Substitutions in an antibody Fv against an HTH arsR-type protein

The target was an HTH arsR-type domain-containing protein from Bacillota.

Target sequence: MTIEYKTYAKCLKVLSDETRLEIMDLLSEGEMCACALLDQFSITQPTLSYHMKMMKDCGLVDSRKDGIWVKYSVNHEKLDELKDFFQTMAKQSTTV

Starting Fv, with VH and VL each numbered sequentially: VH: QVQLQQSGPRLVRPSQTLSLTCAISGDSLRIRRNGWSWIRQSPSRGLEWLGRTLYRRSWRNEYAVSVKSRITVNPDTSRNQFTLQLNSVTPEDTALYYCARRGYGDSLAGFAYWGQGTLVTVSS VL: QSALTQPASVSGSPGQSITISCTGTSSVIENDDSITWYQQHPDKAPKVLLYYGSIRPSGVSSRFSGSKSGNTASLTISGLQAEDQADYHCSSRYGSVIRVFGGGTKLTVL

Backbone model:
Amino acid sequence: MTIEYKTYAKCLKVLSDETRLEIMDLLSEGEMCACALLDQFSITQPTLSYHMKMMKDCGLVDSRKDGIWVKYSVNHEKLDELKDFFQTMAKQSTTV
Amino acid sequence: QVQLQQSGPRLVRPSQTLSLTCAISGDSLRIRRNGWSWIRQSPSRGLEWLGRTLYRRSWRNEYAVSVKSRITVNPDTSRNQFTLQLNSVTPEDTALYYCARRGYGDSLAGFAYWGQGTLVTVSS
Amino acid sequence: QSALTQPASVSGSPGQSITISCTGTSSVIENDDSITWYQQHPDKAPKVLLYYGSIRPSGVSSRFSGSKSGNTASLTISGLQAEDQADYHCSSRYGSVIRVFGGGTKLTVL
Repeated sequence: MTIEYKTYAKCLKVLSDETRLEIMDLLSEGEMCACALLDQFSITQPTLSYHMKMMKDCGLVDSRKDGIWVKYSVNHEKLDELKDFFQTMAKQSTTV
Repeated sequence: QVQLQQSGPRLVRPSQTLSLTCAISGDSLRIRRNGWSWIRQSPSRGLEWLGRTLYRRSWRNEYAVSVKSRITVNPDTSRNQFTLQLNSVTPEDTALYYCARRGYGDSLAGFAYWGQGTLVTVSS
Repeated sequence: QSALTQPASVSGSPGQSITISCTGTSSVIENDDSITWYQQHPDKAPKVLLYYGSIRPSGVSSRFSGSKSGNTASLTISGLQAEDQADYHCSSRYGSVIRVFGGGTKLTVL
């Protein structure tokens, strides 16, 4: 199974922000609407929308409409790919 | 059922510190998706959100600009309660003080859980 | 000096419909997914009546409805009953950290 380093770099650039890391952590426990995310941070709605767009565009987060709500969830498949990449690197170092 | 029970003195002298406690039953203070707030109500200003504490891997506080220099909200995990400290009070701080918690997510976006209220008078 | 303006009082007779307004700026009202209405009876804490401008929690009568037009949110109470006599507060976000409340509206049922 091969993953392009270009894809990894895009995700890591997006995650190199404290707010976006915290959003990922919150979403790891389940889907949240934009309103609930906004209540967690000292940011404006346009700022939240910017962060969510960056995370969606790199594939870390999915969105769906549920009536009037926009709901966000973690793409666990993408997150597992990143996890496995880092784990492989860490184990190679300790095996030698 | 989540219940919020308030305690603390009802009379405070000017320049002293107002200190109130909110004890929580039916839920954990450390619930990650909800903050624990203080709100006060007076005839002249109506309802006024003062601040909150929130557990997200660590405790994080946010305060209203109007009181930011004087307020502290402290969690106490061992007693499952949180406190309000408001320093250097004046008669303008006389109000009915509530502790409150938001409902979770898109099912309830407002303050769904309130303490019983504590009327605090600031006077000599 | 609330960022949200409500009438100080409104009145109506049993069976009538009444509307309570809540007016702010576009940054406070026009993005109304954060608008919450509270009902407060004397000597009681506020109770959520509507959230997100128009959604009723379980146990809230369908007589209560909400709408928004421009910078004004509205609470409508149809079929007015004696127990509706209370104070009504609107609330929204101001910026990202501050919750703002309207000045409150006293509803009298005649």

Every structure and every effect on binding described here was predicted by computation, and none was measured.

Round 1. The substitution VH R32->K seemed to hurt predicted binding relative to the starting Fv, which served as the template. The arginine, in CDR-H1, had rested against target E29 and formed salt bridges with target D25 and E29. Lysine kept the positive charge, but the variant could not be placed reliably on the target, so the fate of those bridges was unknown. The template was kept.

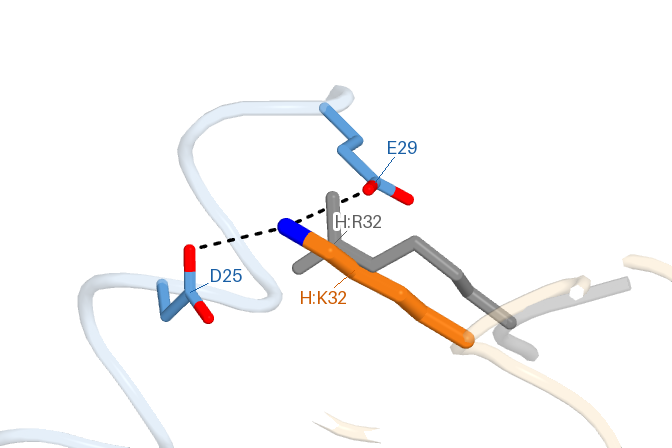
VH R32->K beside target D25 and E29, with the old side chain in gray, the new one in orange and the target residues in blue. These views use one predicted model apiece and draw its polar contacts as dashes; the description keeps to bonds found in a majority of the models.

Round 2. Predicted binding under VH L54->R/VL N31->S/VL Y52->T was impaired, and the variant was dropped. VL Y52 in CDR-L2 had packed against target C35 and W69, whereas VH L54 had only grazed target Q40 and VL N31 had no consistent partner. No dependable complex emerged. Losing an aromatic ring beside a tryptophan was a plausible cost, but it could not be separated from the other changes.

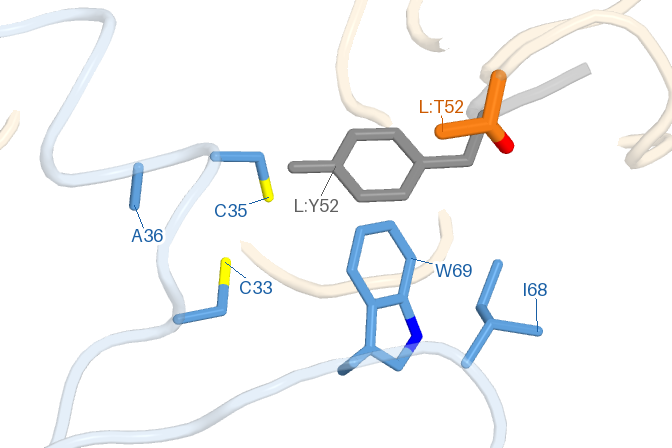
VL Y52->T with target C33, C35, A36, I68 and W69.

Round 3. VH R102->H did essentially nothing to predicted binding, and the template stayed. The CDR-H3 arginine had formed a salt bridge with target D39, which the shorter, mostly neutral histidine scarcely reached. Elsewhere, VH Y104 gained packing against target A36, while VH R56 lost a hydrogen bond to target Q40 and VL V97 its packing against target S42. The bridge may have been dispensable because VL R93 and R99 also paired with that aspartate.

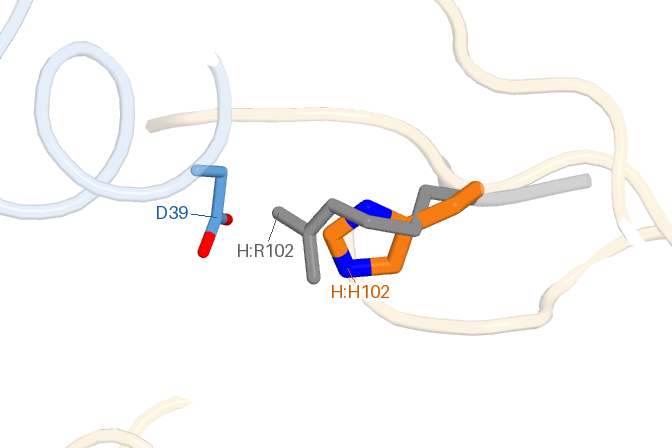
VH R102->H with target D39.

Round 4. The VH L54->N variant was predicted to be less able to bind the target and was set aside. This CDR-H2 leucine had only brushed target Q40, and the asparagine variant had no trustworthy placement, so the contacts did not explain the loss. Possibly the leucine helped to support its own loop.

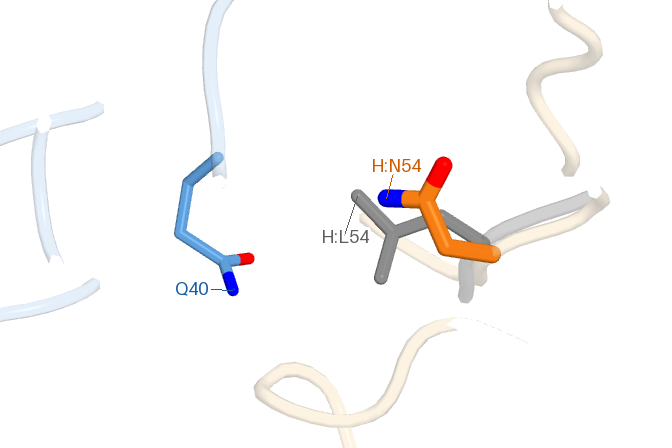
VH L54->N with target Q40.

Round 5. With VH R32->K/VH G35->I/VL I55->T present, the Fv's hold on the target was predicted to tighten greatly, and this variant became the template. VH I35 packed against target D39 and Q40, where glycine had made no lasting contact, and VH K32 kept the salt bridges to target D25 and E29. VL I55 had packed against target W69, whereas threonine only skimmed target I68 and W69. VL R93 also lost its bridge to target D39. Since the lysine alone had fared worse, filling space with isoleucine was an attractive explanation, although that substitution was never tested alone.

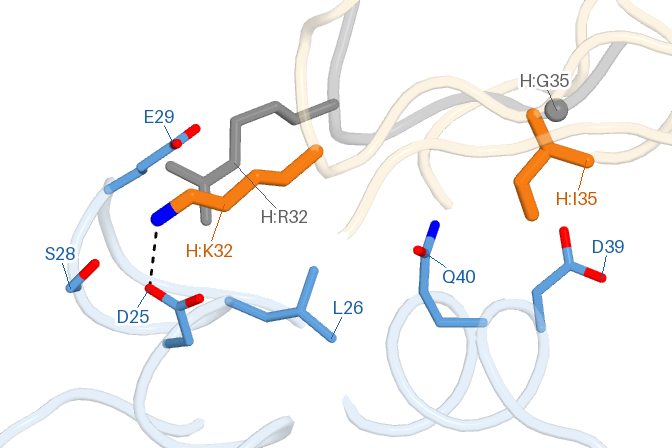
VH R32->K/VH G35->I with target D25, L26, S28, E29, D39 and Q40.

Round 6. Under VH D106->N/VL S96->D/VL V97->A, modelled binding was impaired, so the template stood. Neutralizing VH D106 removed its salt bridge to target K71 and its packing against target W69. In CDR-L3, VL S96 had hydrogen-bonded to the backbone of target S42 and lain against target S42 and I43, with VL V97 also against that serine. Their replacements made only glancing contacts. Either loop could have accounted for the decline.

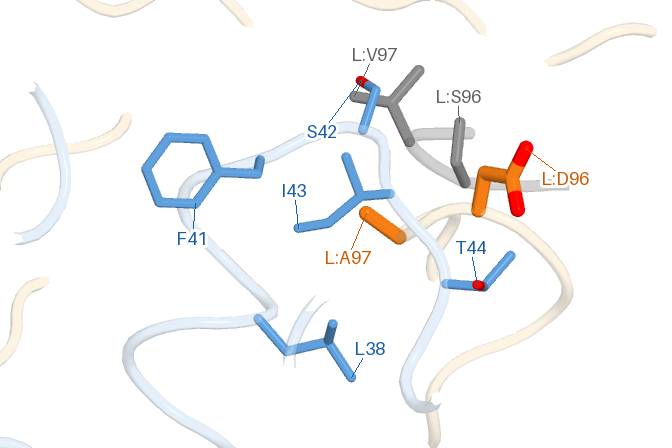
VL S96->D/VL V97->A with target L38, F41, S42, I43 and T44.

Round 7. What VH R33->Y did to predicted binding was reduce it sharply, and it was not adopted. The CDR-H1 arginine had hydrogen-bonded to the backbone of target L26 and G30 and packed against target E29 and M32. Tyrosine kept the links to target L26 and M32, and a main-chain bond to target Q40, but lost those to target G30 and E29. VH K32 also let go of target D25 and VH I35 of target Q40, although VH R56 gained packing against target F41. A lone hydroxyl probably could not replace a guanidinium group, which can donate to several carbonyls at once.

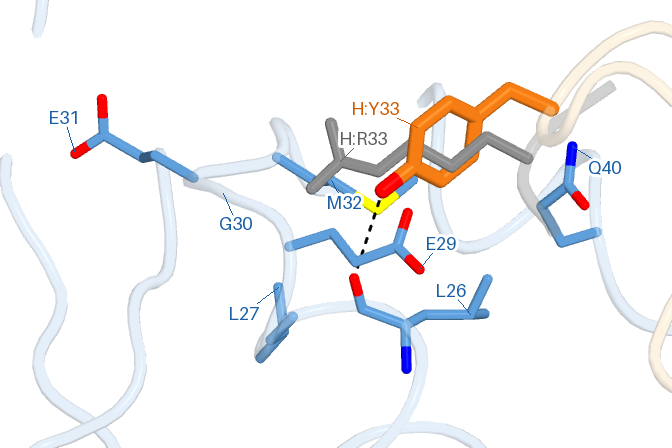
VH R33->Y with target L26, E29, G30, M32, Q40 and neighbouring residues.

Round 8. VH R33->T seemed to hurt predicted binding severely and was discarded. No reliable bound arrangement was found. Threonine was presumably too short to reach the backbone of target L26 and G30 as arginine had, and like tyrosine it brought no positive charge to this acidic surface.

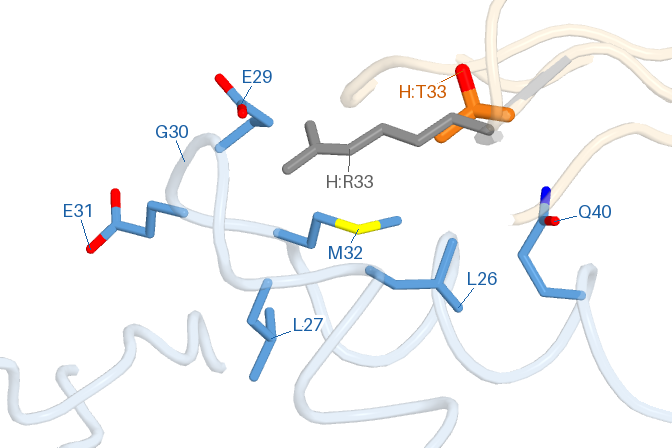
VH R33->T with target L26, E29, G30, M32, Q40 and neighbouring residues.

Round 9. Computed binding under VH R33->T/VH G103->L/VL V97->G was greatly impaired, leaving the template unchanged. VH T33 held none of the arginine's contacts, and VH L103 lacked even the glycine's faint touch on target D39. VL G97 gave up packing against target S42 and only grazed target I43. VH L54 and Y104 picked up contacts with target Q40, but VH I35 lost that residue and VH K32 lost target D25. The threonine alone had been very costly, so the effects of its companions remained unclear.

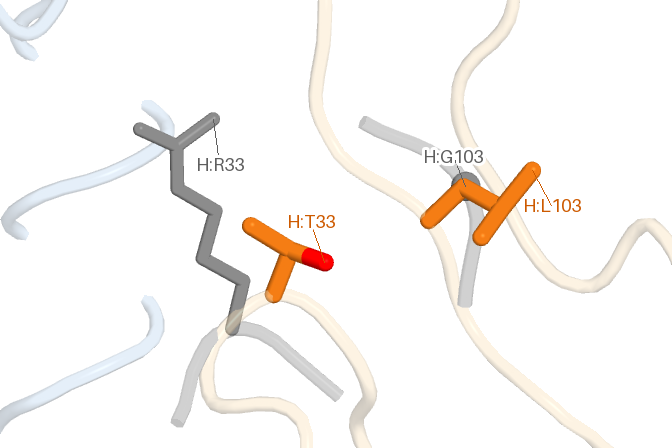
VH R33->T/VH G103->L, with the old binder laid onto the new pose and no target residue near enough to draw.

Round 10. The VH R33->T/VH R102->F/VL N31->D variant was expected to be less able to bind and was not kept. VH T33 retained only the main-chain hydrogen bond to target Q40, which needs no particular side chain. VH F102 packed against target D39 without the former salt bridge, and VL D31 came just within reach of target Q45. VL Y52 gained packing against target C33, but VH I35 lost target D39, VH D106 its bridge to target K71, and VL S96 its bond to target S42. The contacts did not explain why the drop was smaller than with threonine alone.

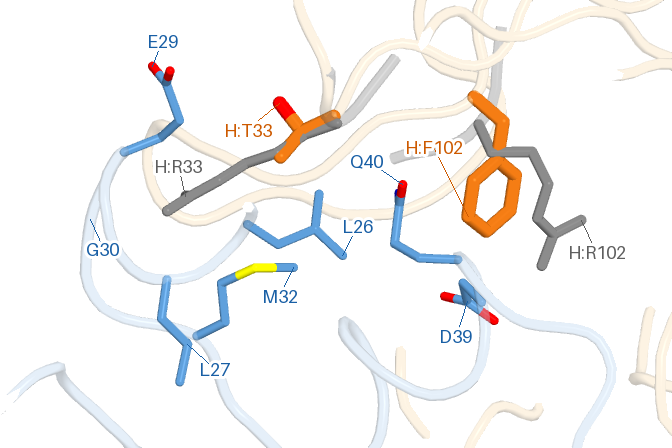
VH R33->T/VH R102->F with target L26, L27, E29, G30, M32, D39 and Q40.

Round 11. With VH S107->R in place, the Fv's hold was predicted to tighten, and the variant became the template. Neither serine nor arginine at this CDR-H3 position touched the target consistently, so no direct contact explained the gain. Longer-range attraction to the target's acidic face, or a change in the loop's preferred shape, might have contributed.

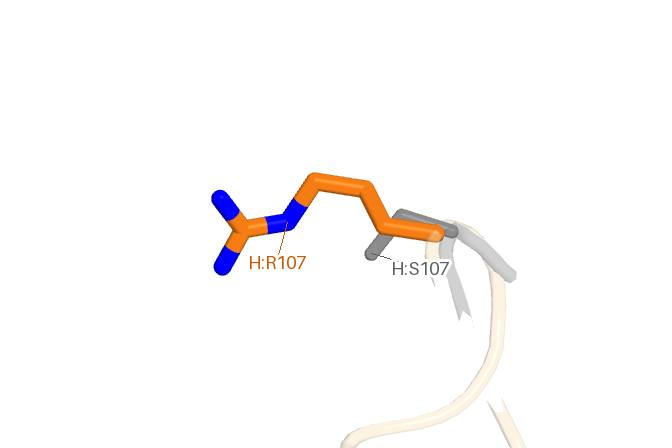
VH S107->R, with no target residue near enough to draw.

Round 12. VH R33->V/VH L54->F/VH L108->P seemed to hurt modelled binding, and the template was retained. Valine packed against target L26 and kept the main-chain bond to target Q40, but its hydrocarbon side chain could not make the arginine's hydrogen bonds. VH F54 lost the leucine's slight touch on target Q40, and VH position 108 had no regular partner before or after. VH K32 gained a hydrogen bond to target S28, while VH I35 lost target D39 and VH D106 drew away from target D66 and W69. The missing arginine was a likely contributor.

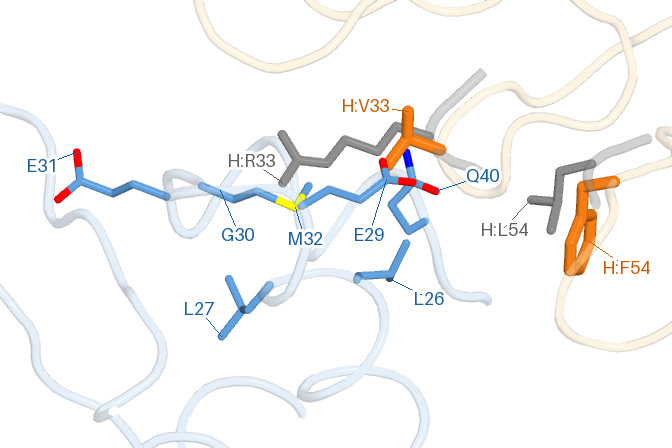
VH R33->V/VH L54->F with target L26, E29, G30, M32, Q40 and neighbouring residues.

Round 13. Predicted binding under VH L108->P/VL E30->V/VL V97->G was severely impaired, and the variant was dropped. Of the original residues, only VL V97 had made a steady contact, against target S42, and the variant could not be positioned with confidence. Proline restricts a backbone and glycine frees it, so altered CDR-H3 or CDR-L3 shapes were possible causes.

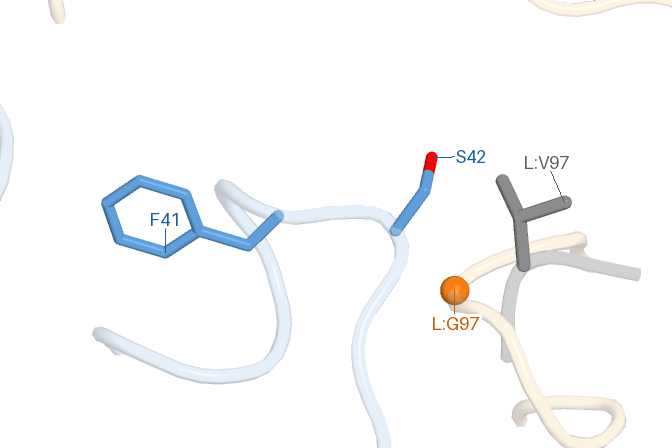
VL V97->G with target F41 and S42.

Round 14. The effect of VH R52->K/VH Y104->F/VL T55->S was to reduce predicted binding greatly, so the template stayed. VH K52 preserved the hydrogen bond to the backbone of target D39, and VH F104 brushed target A36 as tyrosine had. VL S55 lost the packing against target W69 that threonine made in the current template. VH D106 stopped packing against target W69 and K71 and left the vicinity of target D66, while VL S96 gained target T44. Although each change was conservative, together they may have loosened the patch around the target's tryptophan.

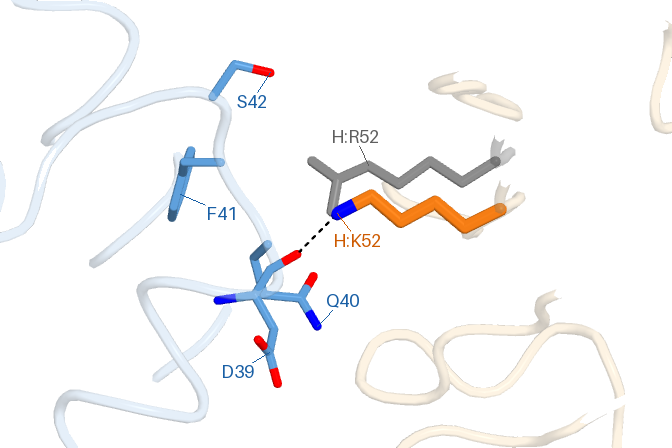
VH R52->K with target D39, Q40, F41 and S42.

Round 15. VH R33->V was predicted to leave the Fv far less able to bind and was not carried forward. There was no credible complex to inspect. Valine thus joined tyrosine and threonine as a costly single replacement, supporting the inference that this site called for arginine's combination of reach, charge and hydrogen-bond donors.

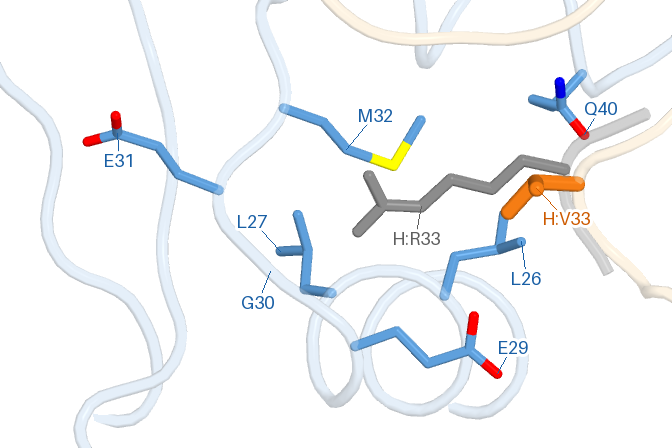
VH R33->V with target L26, E29, G30, M32, Q40 and neighbouring residues.

Round 16. Given VH I31->R/VH Y104->L/VH A109->S, the Fv's hold was expected to tighten, and this variant became the template. VH positions 31 and 109 made no persistent contact before or after, and VH L104 merely grazed target A36, like the tyrosine. The new contact lay elsewhere, with VH R56 packing against target E22. Added positive charge may have helped, but the contacts explained little and no substitution could be singled out.

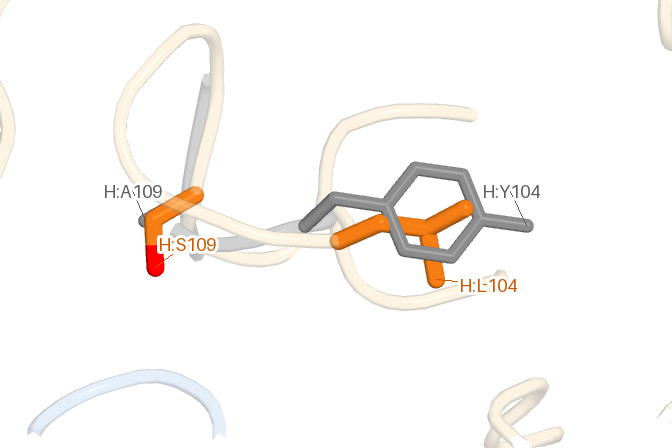
VH Y104->L/VH A109->S, with no target residue near enough to draw.

Round 17. VH R56->S/VH D106->M/VL Y52->W seemed to hurt predicted binding badly, and the template was kept. VH R56 had bridged to target E22, packed against target E22 and L26, and bonded to the backbone of target Q40. VH D106 had paired with target K71 and packed against target W69, despite the nearby like charge of target D66, and VL Y52 had lain against target C35 and W69. The variant gave no dependable complex. Losing the charge pairs or accommodating the larger ring could each have contributed.

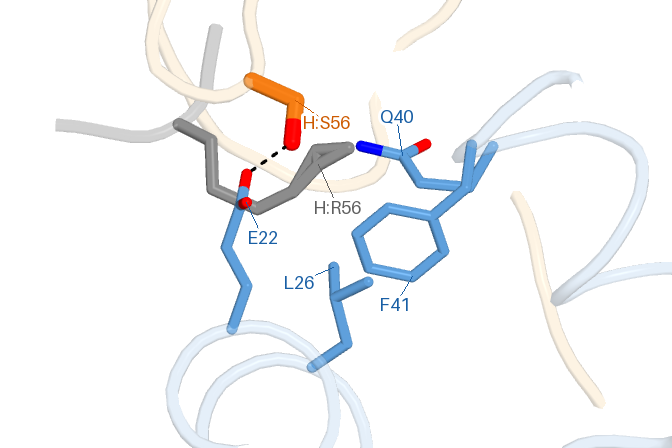
VH R56->S with target E22, L26, Q40 and F41.

The best design was the template from round 16, carrying VH I31->R/R32->K/G35->I/Y104->L/S107->R/A109->S and VL I55->T. Its predicted binding was far better than that of the starting Fv, with moderate confidence in the modelled interface.

Final sequence: VH: QVQLQQSGPRLVRPSQTLSLTCAISGDSLRRKRNIWSWIRQSPSRGLEWLGRTLYRRSWRNEYAVSVKSRITVNPDTSRNQFTLQLNSVTPEDTALYYCARRGLGDRLSGFAYWGQGTLVTVSS VL: QSALTQPASVSGSPGQSITISCTGTSSVIENDDSITWYQQHPDKAPKVLLYYGSTRPSGVSSRFSGSKSGNTASLTISGLQAEDQADYHCSSRYGSVIRVFGGGTKLTVL

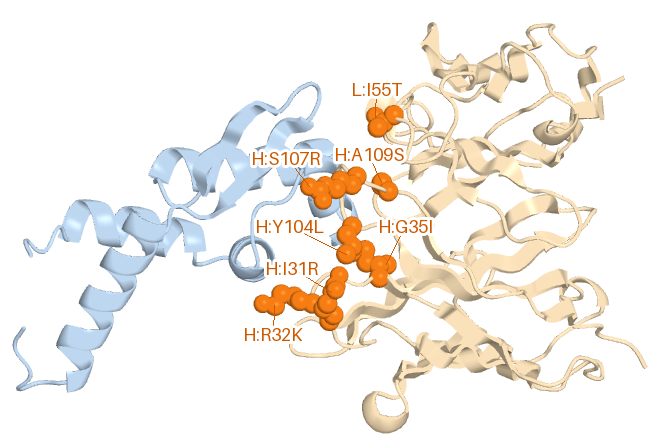
The whole final complex, with the target in pale blue, the binder in pale orange and the side chains that differ from the start as orange spheres.

The predictions favored a binder that met the target's acidic helical surface with long, positively charged side chains. VH K32 paired with target D25 and E29, VH R57 with target D25, VH R56 and R60 with target E22, and VH R102 and VL R99 with target D39, although histidine was tolerated at VH 102. The clearest preference was for arginine at VH 33, bonding to the backbone of target L26 and G30. Arginine was also favored at VH 107, without any steady contact.

Support for the other contacts came only from combined substitutions. The favored designs had isoleucine at VH 35 against target D39 and Q40, aspartate at VH 106 opposite target K71, tyrosine at VL 52 against target W69, and serine and valine at VL 96 and 97 along target S42. The predictions argued against uncharged replacements for VH R33, asparagine at VH 54, and lysine at VH 32 on its own. They also disfavored combinations that removed the charge of VH R56 or D106, thinned the packing around target W69, or put proline at VH 108 or glycine at VL 97.